The binder covered a surface of a bacterial alpha/beta hydrolase made largely of loops, where aromatic side chains and methionines lay among several arginines.

Target sequence: MEPVSHFFYSDRLKLQLWDYGQDGKPPLILVHGGMDHARSWDRIARAFSADYHVYAYDLRGHGNSEWARGGMYTVPEHVLDLTTLAAIVGKDEPLRLVGHSLGGMIVLHYAGLFPQTLIRAVSLEGIGFPPQHRIHSPASDRLRRWIGAVRDMDTRTPRSYPTPEAAAARMSEANPRLSPEVARHLTLHGTNWNSDGTISWKFDNFVRAIPPLGHDLDDASEIFSQITSPVLFFWGLKSFAPLPNEDPRYLAIPQKRLIIAPDAGHWVHHDELDLVVDETRQFLA

Starting binder, a 65-residue minibinder with three helices: SERRRENLLEVLRRLLEELYGGSTGDVSDEALQRPANYYEIFWFDSDDDEVDEDDVYDFLYVLIY

Co-folded model of the target and the binder:
């Protein structure tokens, strides 16, 4: 069953919304991570549409959503977009939110800022960037780096492929655990045609320019401390990122639970789909 | 190239250890393959054999954040 396409406007940007149904059910919003798109949620969305009105949207700069002009693709900007959607689909009803990676960060920030609007939050491999040396570097270095990166984007050419089949083969190489059908699905919805007949991945090059400001760990911890709903985390045991259980942001969340997926990496919802669906179903109930 | 891949894996391991301290000291070669694949397929847009550590750092930021 194909989801219904809608658009909504946030901060003057036209954003893609996918509606999986069903009307009259409690709202559930799915939030993808960086360099990804909403249709990565399709299998999870269909597993939940019997019990929830499931929505997934493309983040700004991704998928079919418009690309920001003059923005930095910061977490506050992404959270603003989620608040816009939440007002549309969850008027006075409590929300359930699921996010992956950056999407998990967005969900957790939203939950801390607007705790009265939701009753459940799930984060798949999303807690935030670790304390990084570049955030601690002198501000002049960070700003010069960002200005240089932005100027370089005018000359960077996105990688392109001659056919959808060529791009799907690269998607299979990126994650060899994907079935051919899933790899083709993610590629179909994750690429767009160029004017010369080639295709490229559907994200804005400017996503690559890391914001020079706004990475304060204490700010994130304070926001997460305001979360009043239970939070469920999934983490892959085979992830390149360590478990979050000692991270100050994780520790700041009053009610949380961590499920470790033993045979999953960072893309835990692709690597351990059944585990994620089964545990999330129980948690969201 | 094969040399570029090996350099990428070395840079990824070094950056992850720096970012997470010793807590990633046991990151397996298998665990590095997927982020390395993603870098080469979604991010890398040069024909050079050289791996720019700053470019890999920016990739990790977008991948993790």
């Amino acid at each position: 069953m194909e989801p219904v396409s809608h658009f909504f406007y946030s901060d003057r940007l036209k954003l893609q919304l996918w509606d999986y149904g069903q009307d009259g059910k409690p709202p559930l919003i799915l939030v993808h991570g960086g360099m990804d798109h909403a249709r990565s949620w399709d299998r999870i969305a269909r597993a939940f549409s019997a019990d929830y009105h499931v929505y997934a949207y493309d983040l700004r700069g991704h998928g079919n959503s418009e690309w920001a002009r003059g923005g930095m693709y910061t977490v506050p900007e992404h959270v603003l977009d989620l608040t816009t959607l939440a007002a549309i689909v969850g008027k006075d009803e409590p929300l359930r939110l699921v996010g992956h990676s950056l999407g998990g960060m967005i969900v957790l920030h939203y939950a801390g800022l607007f705790p009265q609007t939701l009753i459940r939050a799930v984060s798949l491999e999303g807690i935030g960037f670790p304390p990084q040396h570049r955030i601690h570097s002198p501000a002049s270095d960070r700003l010069r780096r960002w200005i240089g990166a932005v100027r370089d984007m005018d000359t960077r050419t996105p990688r392109s492929y001659p056919t959808p089949e060529a791009a799907a083969a690269r998607m299979s190489e990126a994650n060899p655990r994907l079935s051919p059908e899933v790899a083709r699905h993610l590629t179909l919805h994750g690429t767009n045609w160029n004017s010369d007949g080639t295709i490229s991945w559907k994200f804005d090059n400017f996503v690559r320019a890391i914001p020079p400001l706004g990475h304060d760990l204490d700010d994130a911890s304070e926001i997460f401390s305001q979360i009043t709903s239970p939070v469920l985390f999934f983490w892959g045991l085979k992830s390149f990122a360590p478990l979050p259980n000692e991270d100050p942001r994780y520790l700041a969340i009053p009610q949380k639970r961590l499920i470790i997926a033993p045979d999953a990496g960072h893309w835990v919802h692709h690597d351990e789909l059944d585990l994620v669906v089964d545990e999330t179903r129980q948690f969201l109930a | 190239s094969e040399r570029r891949r090996e350099n990428l894996l070395e840079v990824l391991r070094r950056l992850l250890e720096e970012l997470y301290g010793g807590s990633t000291g046991d990151v397996s070669d298998e665990a590095l393959q997927r982020p390395a694949n993603y870098y080469e397929i979604f991010w890398f847009d040069s024909d050079d054999d050289e791996v720019d550590e700053d470019d890999v750092y920016d990739f990790l930021y977008v991948l993790i954040y």

All structures and outcomes here came from a prediction model, not from measurement, and real binding may differ. Each round edited the best binder so far, called the parent.

## Round 1: F42L

The F42L variant was predicted to bind about as well as the parent, which was retained. In binder helix 2, leucine still packed against target W201 and F203 and exchanged M171 for M35, suggesting that an aromatic ring was not essential.

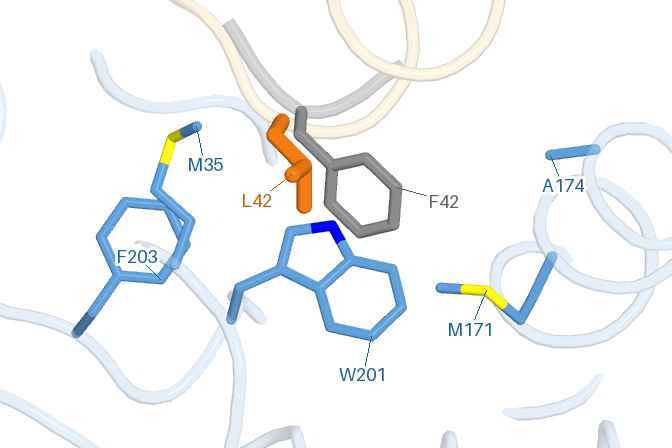
F42L beside target M35, M171, W201 and F203, with the old side chain gray, the new one orange and target residues blue. These views use one predicted model apiece and draw its polar contacts as dashes; the text goes by what most predictions agree on, which may be fewer bonds.

## Round 2: E53D+L63T

For E53D+L63T, predicted binding was down, and the pair was dropped. In helix 3, threonine lost leucine's packing against target F240 and W267 and its backbone hydrogen bond to S101. Aspartate lost only a glancing contact with target R134, making L63T the likelier cause.

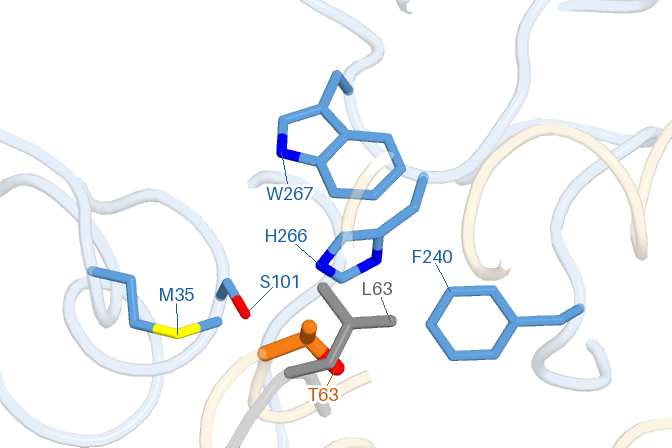
L63T with target M35, S101, F240, H266 and W267.

## Round 3: A31G

Against the parent, A31G was predicted to bind far worse and was discarded. This helix 2 alanine had only grazed target K238, S239 and F240, yet the variant had no reliable bound pose. Glycine's flexibility may have destabilized the helix.

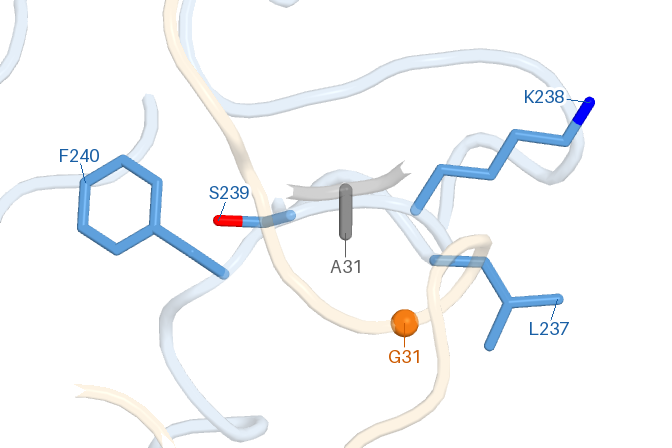
A31G, laid onto the parent's pose, near target K238, S239 and F240.

## Round 4: D58N+L60V

With D58N+L60V, the binder was expected to hold the target less firmly, so the parent stayed. In helix 3, neutral asparagine still touched target I210 but lost the salt bridge to R145. Valine, which suits helices less than leucine, lost a faint contact with target F129. Either edit could have contributed.

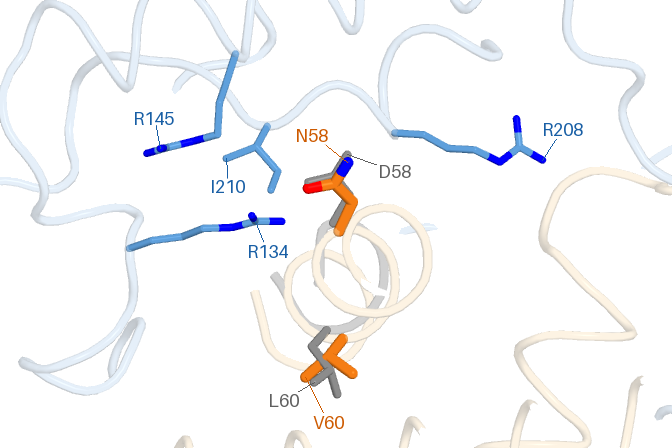
D58N+L60V with target R134, R145 and I210.

## Round 5: W43D+Y65W

The W43D+Y65W variant was predicted to bind far worse and was rejected. In helix 2, binder W43 had packed against target M35 and R208, while the terminal Y65 had touched target V75, M105, F129 and H215. The variant could not be placed with confidence. A charge replacing a large ring, or extra terminal bulk, might have been responsible.

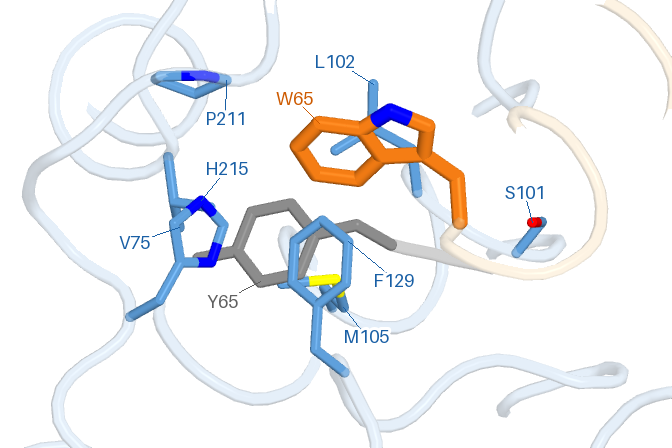
Y65W with target V75, M105, F129 and H215.

## Round 6: N37E

For N37E, predicted binding was up, and this variant became the parent. The helix 2 asparagine had hydrogen-bonded to the backbone of target E173. Longer and negatively charged, glutamate instead formed a salt bridge with target R170, which apparently outweighed the like charge of E173 nearby. Binder E40 also gained a bridge to target R159.

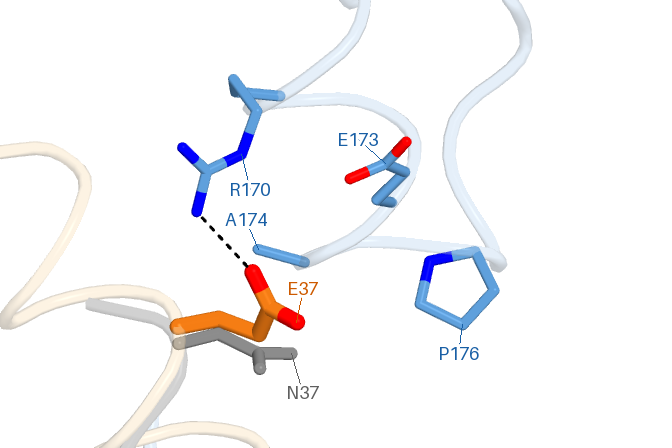
N37E with target R170, E173 and A174.

## Round 7: E30Q+A31L

Compared with the new parent, E30Q+A31L was predicted to bind far worse and was set aside. No dependable pose emerged. In helix 2, E30 had made no lasting target contact, whereas A31 lay beside target K238 and F240. Together with A31G, this suggested a tight, helix-dependent spot suited to alanine, although leucine was not tested alone.

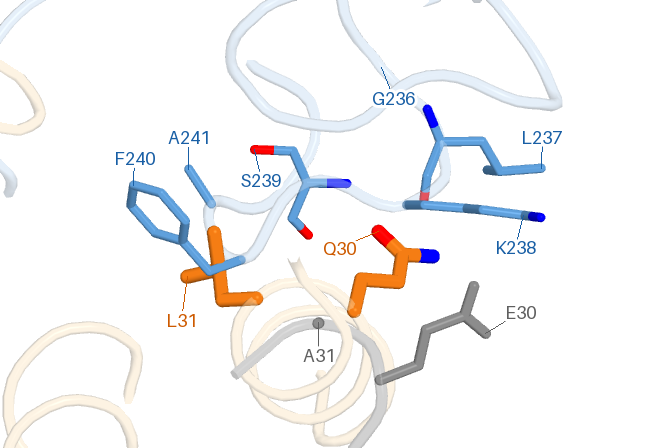
E30Q+A31L, laid onto the parent's pose, near target K238, S239 and F240.

## Round 8: E40R+D54L

With E40R+D54L, the modelled binder held the target less firmly, and neither edit was kept. Arginine in helix 2 preserved a backbone hydrogen bond to target R159 but lost the salt bridge. Leucine in helix 3 gave up both kinds of bond to target R145. Removing two acids probably suited this positive surface poorly.

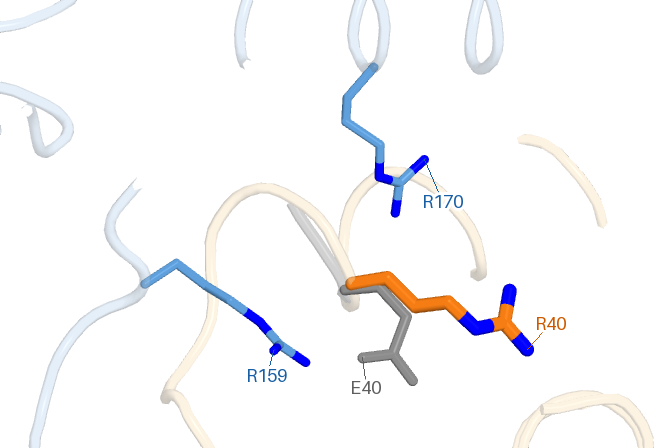
E40R with target R159 and R170.

## Round 9: E30R+Y57Q

The E30R+Y57Q variant was expected to bind worse and was dropped. Position 30 still made no consistent target contact. In helix 3, glutamine stayed against target R134 but lost tyrosine's packing on F129 and I210 and its hydrogen bond to Q132. The missing ring was a plausible cause, though the charge reversal may also have mattered.

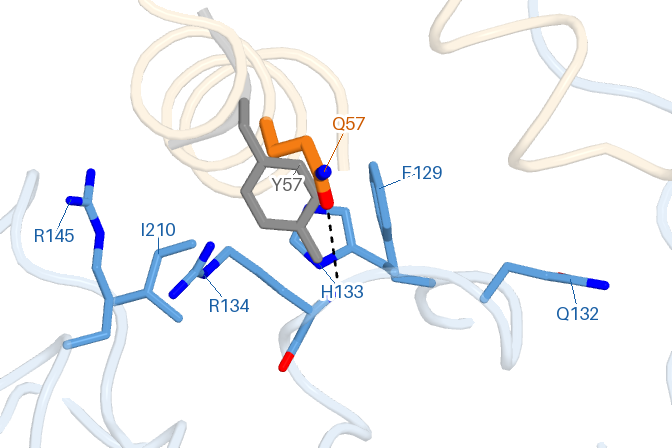
Y57Q with target F129, Q132, R134 and I210.

## Round 10: D45E

For D45E, predicted binding was flat, leaving the parent in place. In the loop after helix 2, glutamate kept the backbone hydrogen bond to target T157. It traded a salt bridge with target R159 for packing against that residue and a hydrogen bond to S160, seemingly an even exchange.

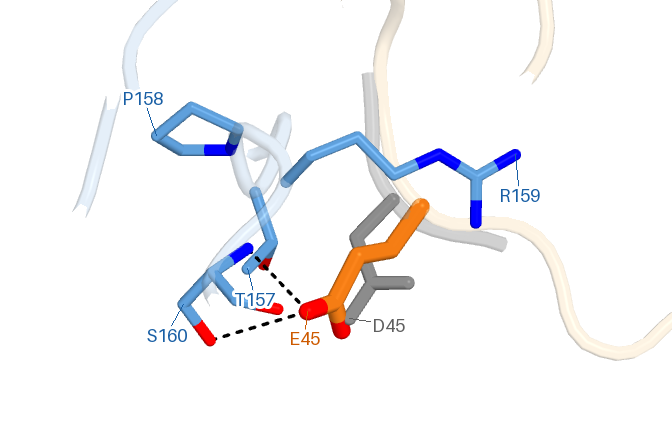
D45E with target T157, R159 and S160.

## Round 11: F59V

Set against the parent, F59V was predicted to bind far worse and was rejected. The helix 3 phenylalanine had packed on target M35, which valine no longer reached, and binder R34 lost hydrogen bonds to target A174 and N175. So large an effect suggested that the ring also supported the binder's own shape.

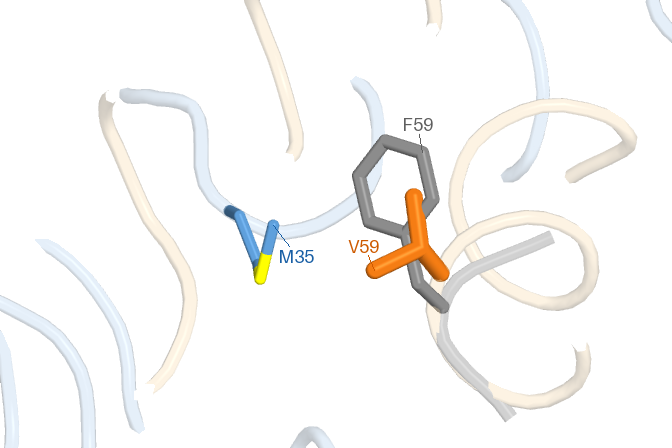
F59V with target M35.

## Round 12: F42W

With F42W, the binder was predicted to hold the target less firmly, so phenylalanine stayed. Tryptophan reached target W267 but lost M171, and binder I41 and L63 lost contacts with target M171 and M35, respectively. Since leucine had also lost M171 without penalty, excess bulk was the likelier explanation.

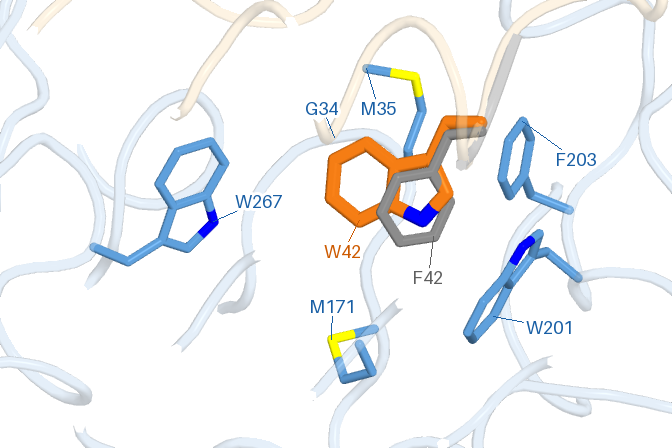
F42W with target M35, M171, W201, F203 and W267.

## Round 13: E40D+I41L

The E40D+I41L variant was expected to bind about as well and was not adopted. Leucine reproduced isoleucine's packing on target R170, M171 and W201 and its backbone hydrogen bonds to Y161 and W201. The shorter acid lost the salt bridge to target R159, hinting that this bridge was dispensable.

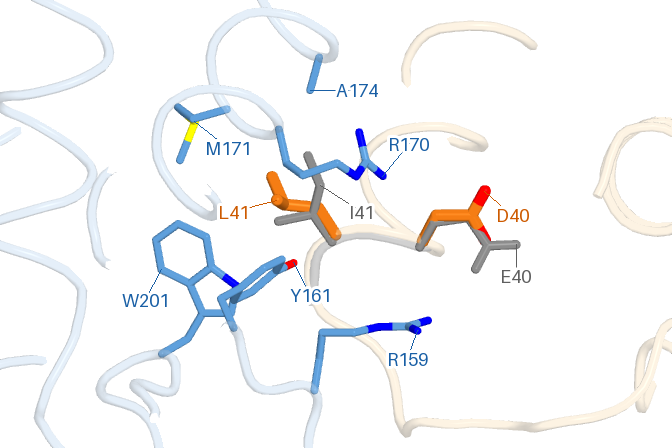
E40D+I41L with target R159, Y161, R170, M171 and W201.

## Round 14: L16I+Y61L

For L16I+Y61L, predicted binding was level, and the parent remained. Isoleucine in helix 1 still packed on target F240. In helix 3, leucine lost target P211 and H215 but kept F129 and I210 and added P130, so nonpolar packing seemed sufficient there.

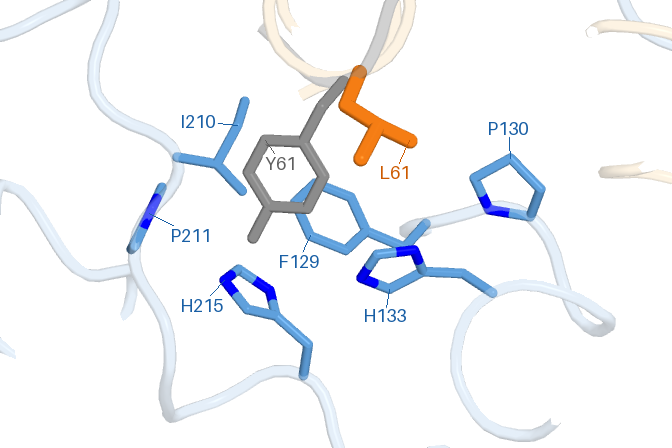
Y61L with target F129, P130, I210, P211 and H215.

## Round 15: Y38N

Relative to the parent, Y38N was predicted to bind worse and was discarded. The helix 2 tyrosine had packed on target A174, N175 and W267 and hydrogen-bonded to N175. Asparagine retained only W267, probably being too small to span the patch.

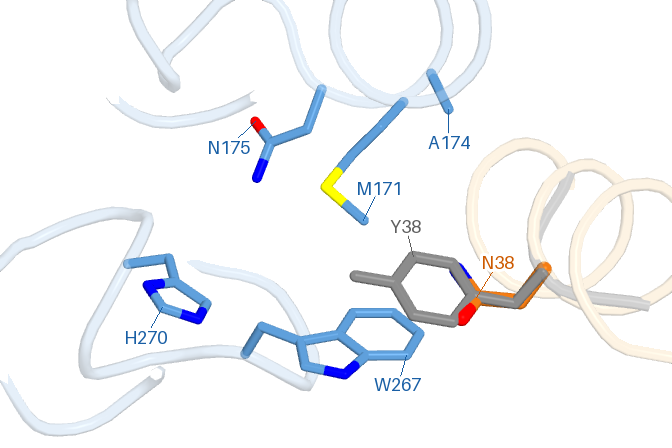
Y38N with target A174, N175 and W267.

## Round 16: F44A+Y65G

With F44A+Y65G, the binder was predicted to hold the target more firmly, and both edits were kept. Alanine gave up the loop's packing on target M153, R156 and R208. Glycine shed the terminal side chain's contacts with target V75, M105 and F129, but formed a backbone hydrogen bond with F129. Binder D45 and D47 gained salt bridges to target R156 and R159, respectively. Less bulk may have let the chain settle differently, though neither edit was isolated.

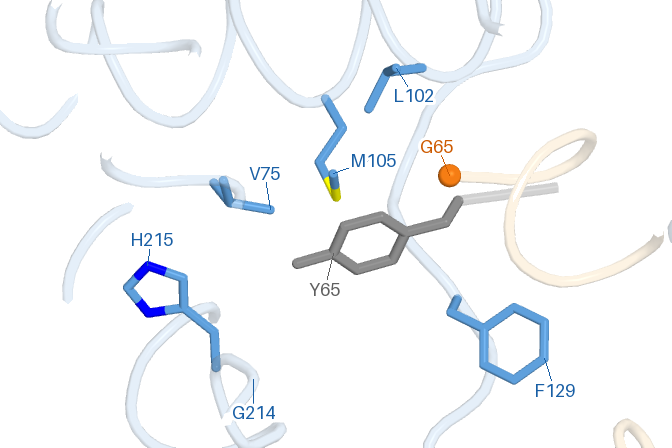
Y65G with target V75, M105 and F129.

## What the target favored

The best design carried N37E+F44A+Y65G and was predicted to bind better than the start, with a confidently modelled interface.

Final sequence: SERRRENLLEVLRRLLEELYGGSTGDVSDEALQRPAEYYEIFWADSDDDEVDEDDVYDFLYVLIG

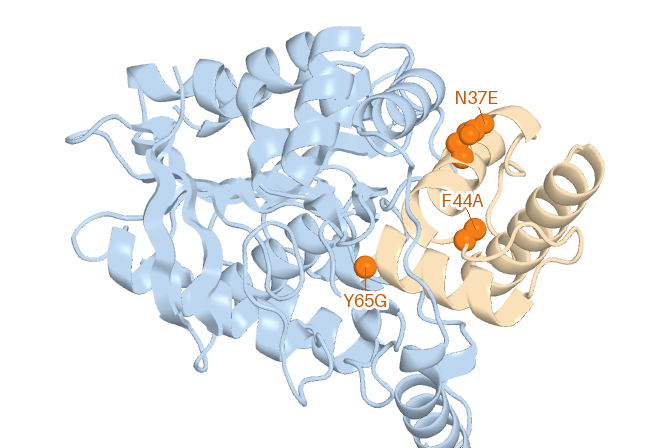
The final complex, with the target pale blue, the binder pale orange and side chains changed from the start as orange spheres.

The predictions favored nonpolar packing supported by acids facing the target's arginines. Binder F59 against target M35 and binder Y38 against target W267 and N175 had the clearest support. Paired edits also pointed to binder W43, Y57 and L63. Binder position 42 suited phenylalanine or leucine, and positions 16, 41 and 61 accepted the aliphatic replacements tried.

Among the acids, binder E37 opposite target R170 was the one isolated gain, while the case for binder D54 and D58, near target R134 and R145, rested on paired edits. Alanine was preferred at binder position 31, and small residues at 44 and 65 were favored together.

The predictions argued against replacing A31, putting tryptophan at 42, shrinking the side chains at 38 or 59 and, less certainly, removing the binder's negative charge near the target's arginines.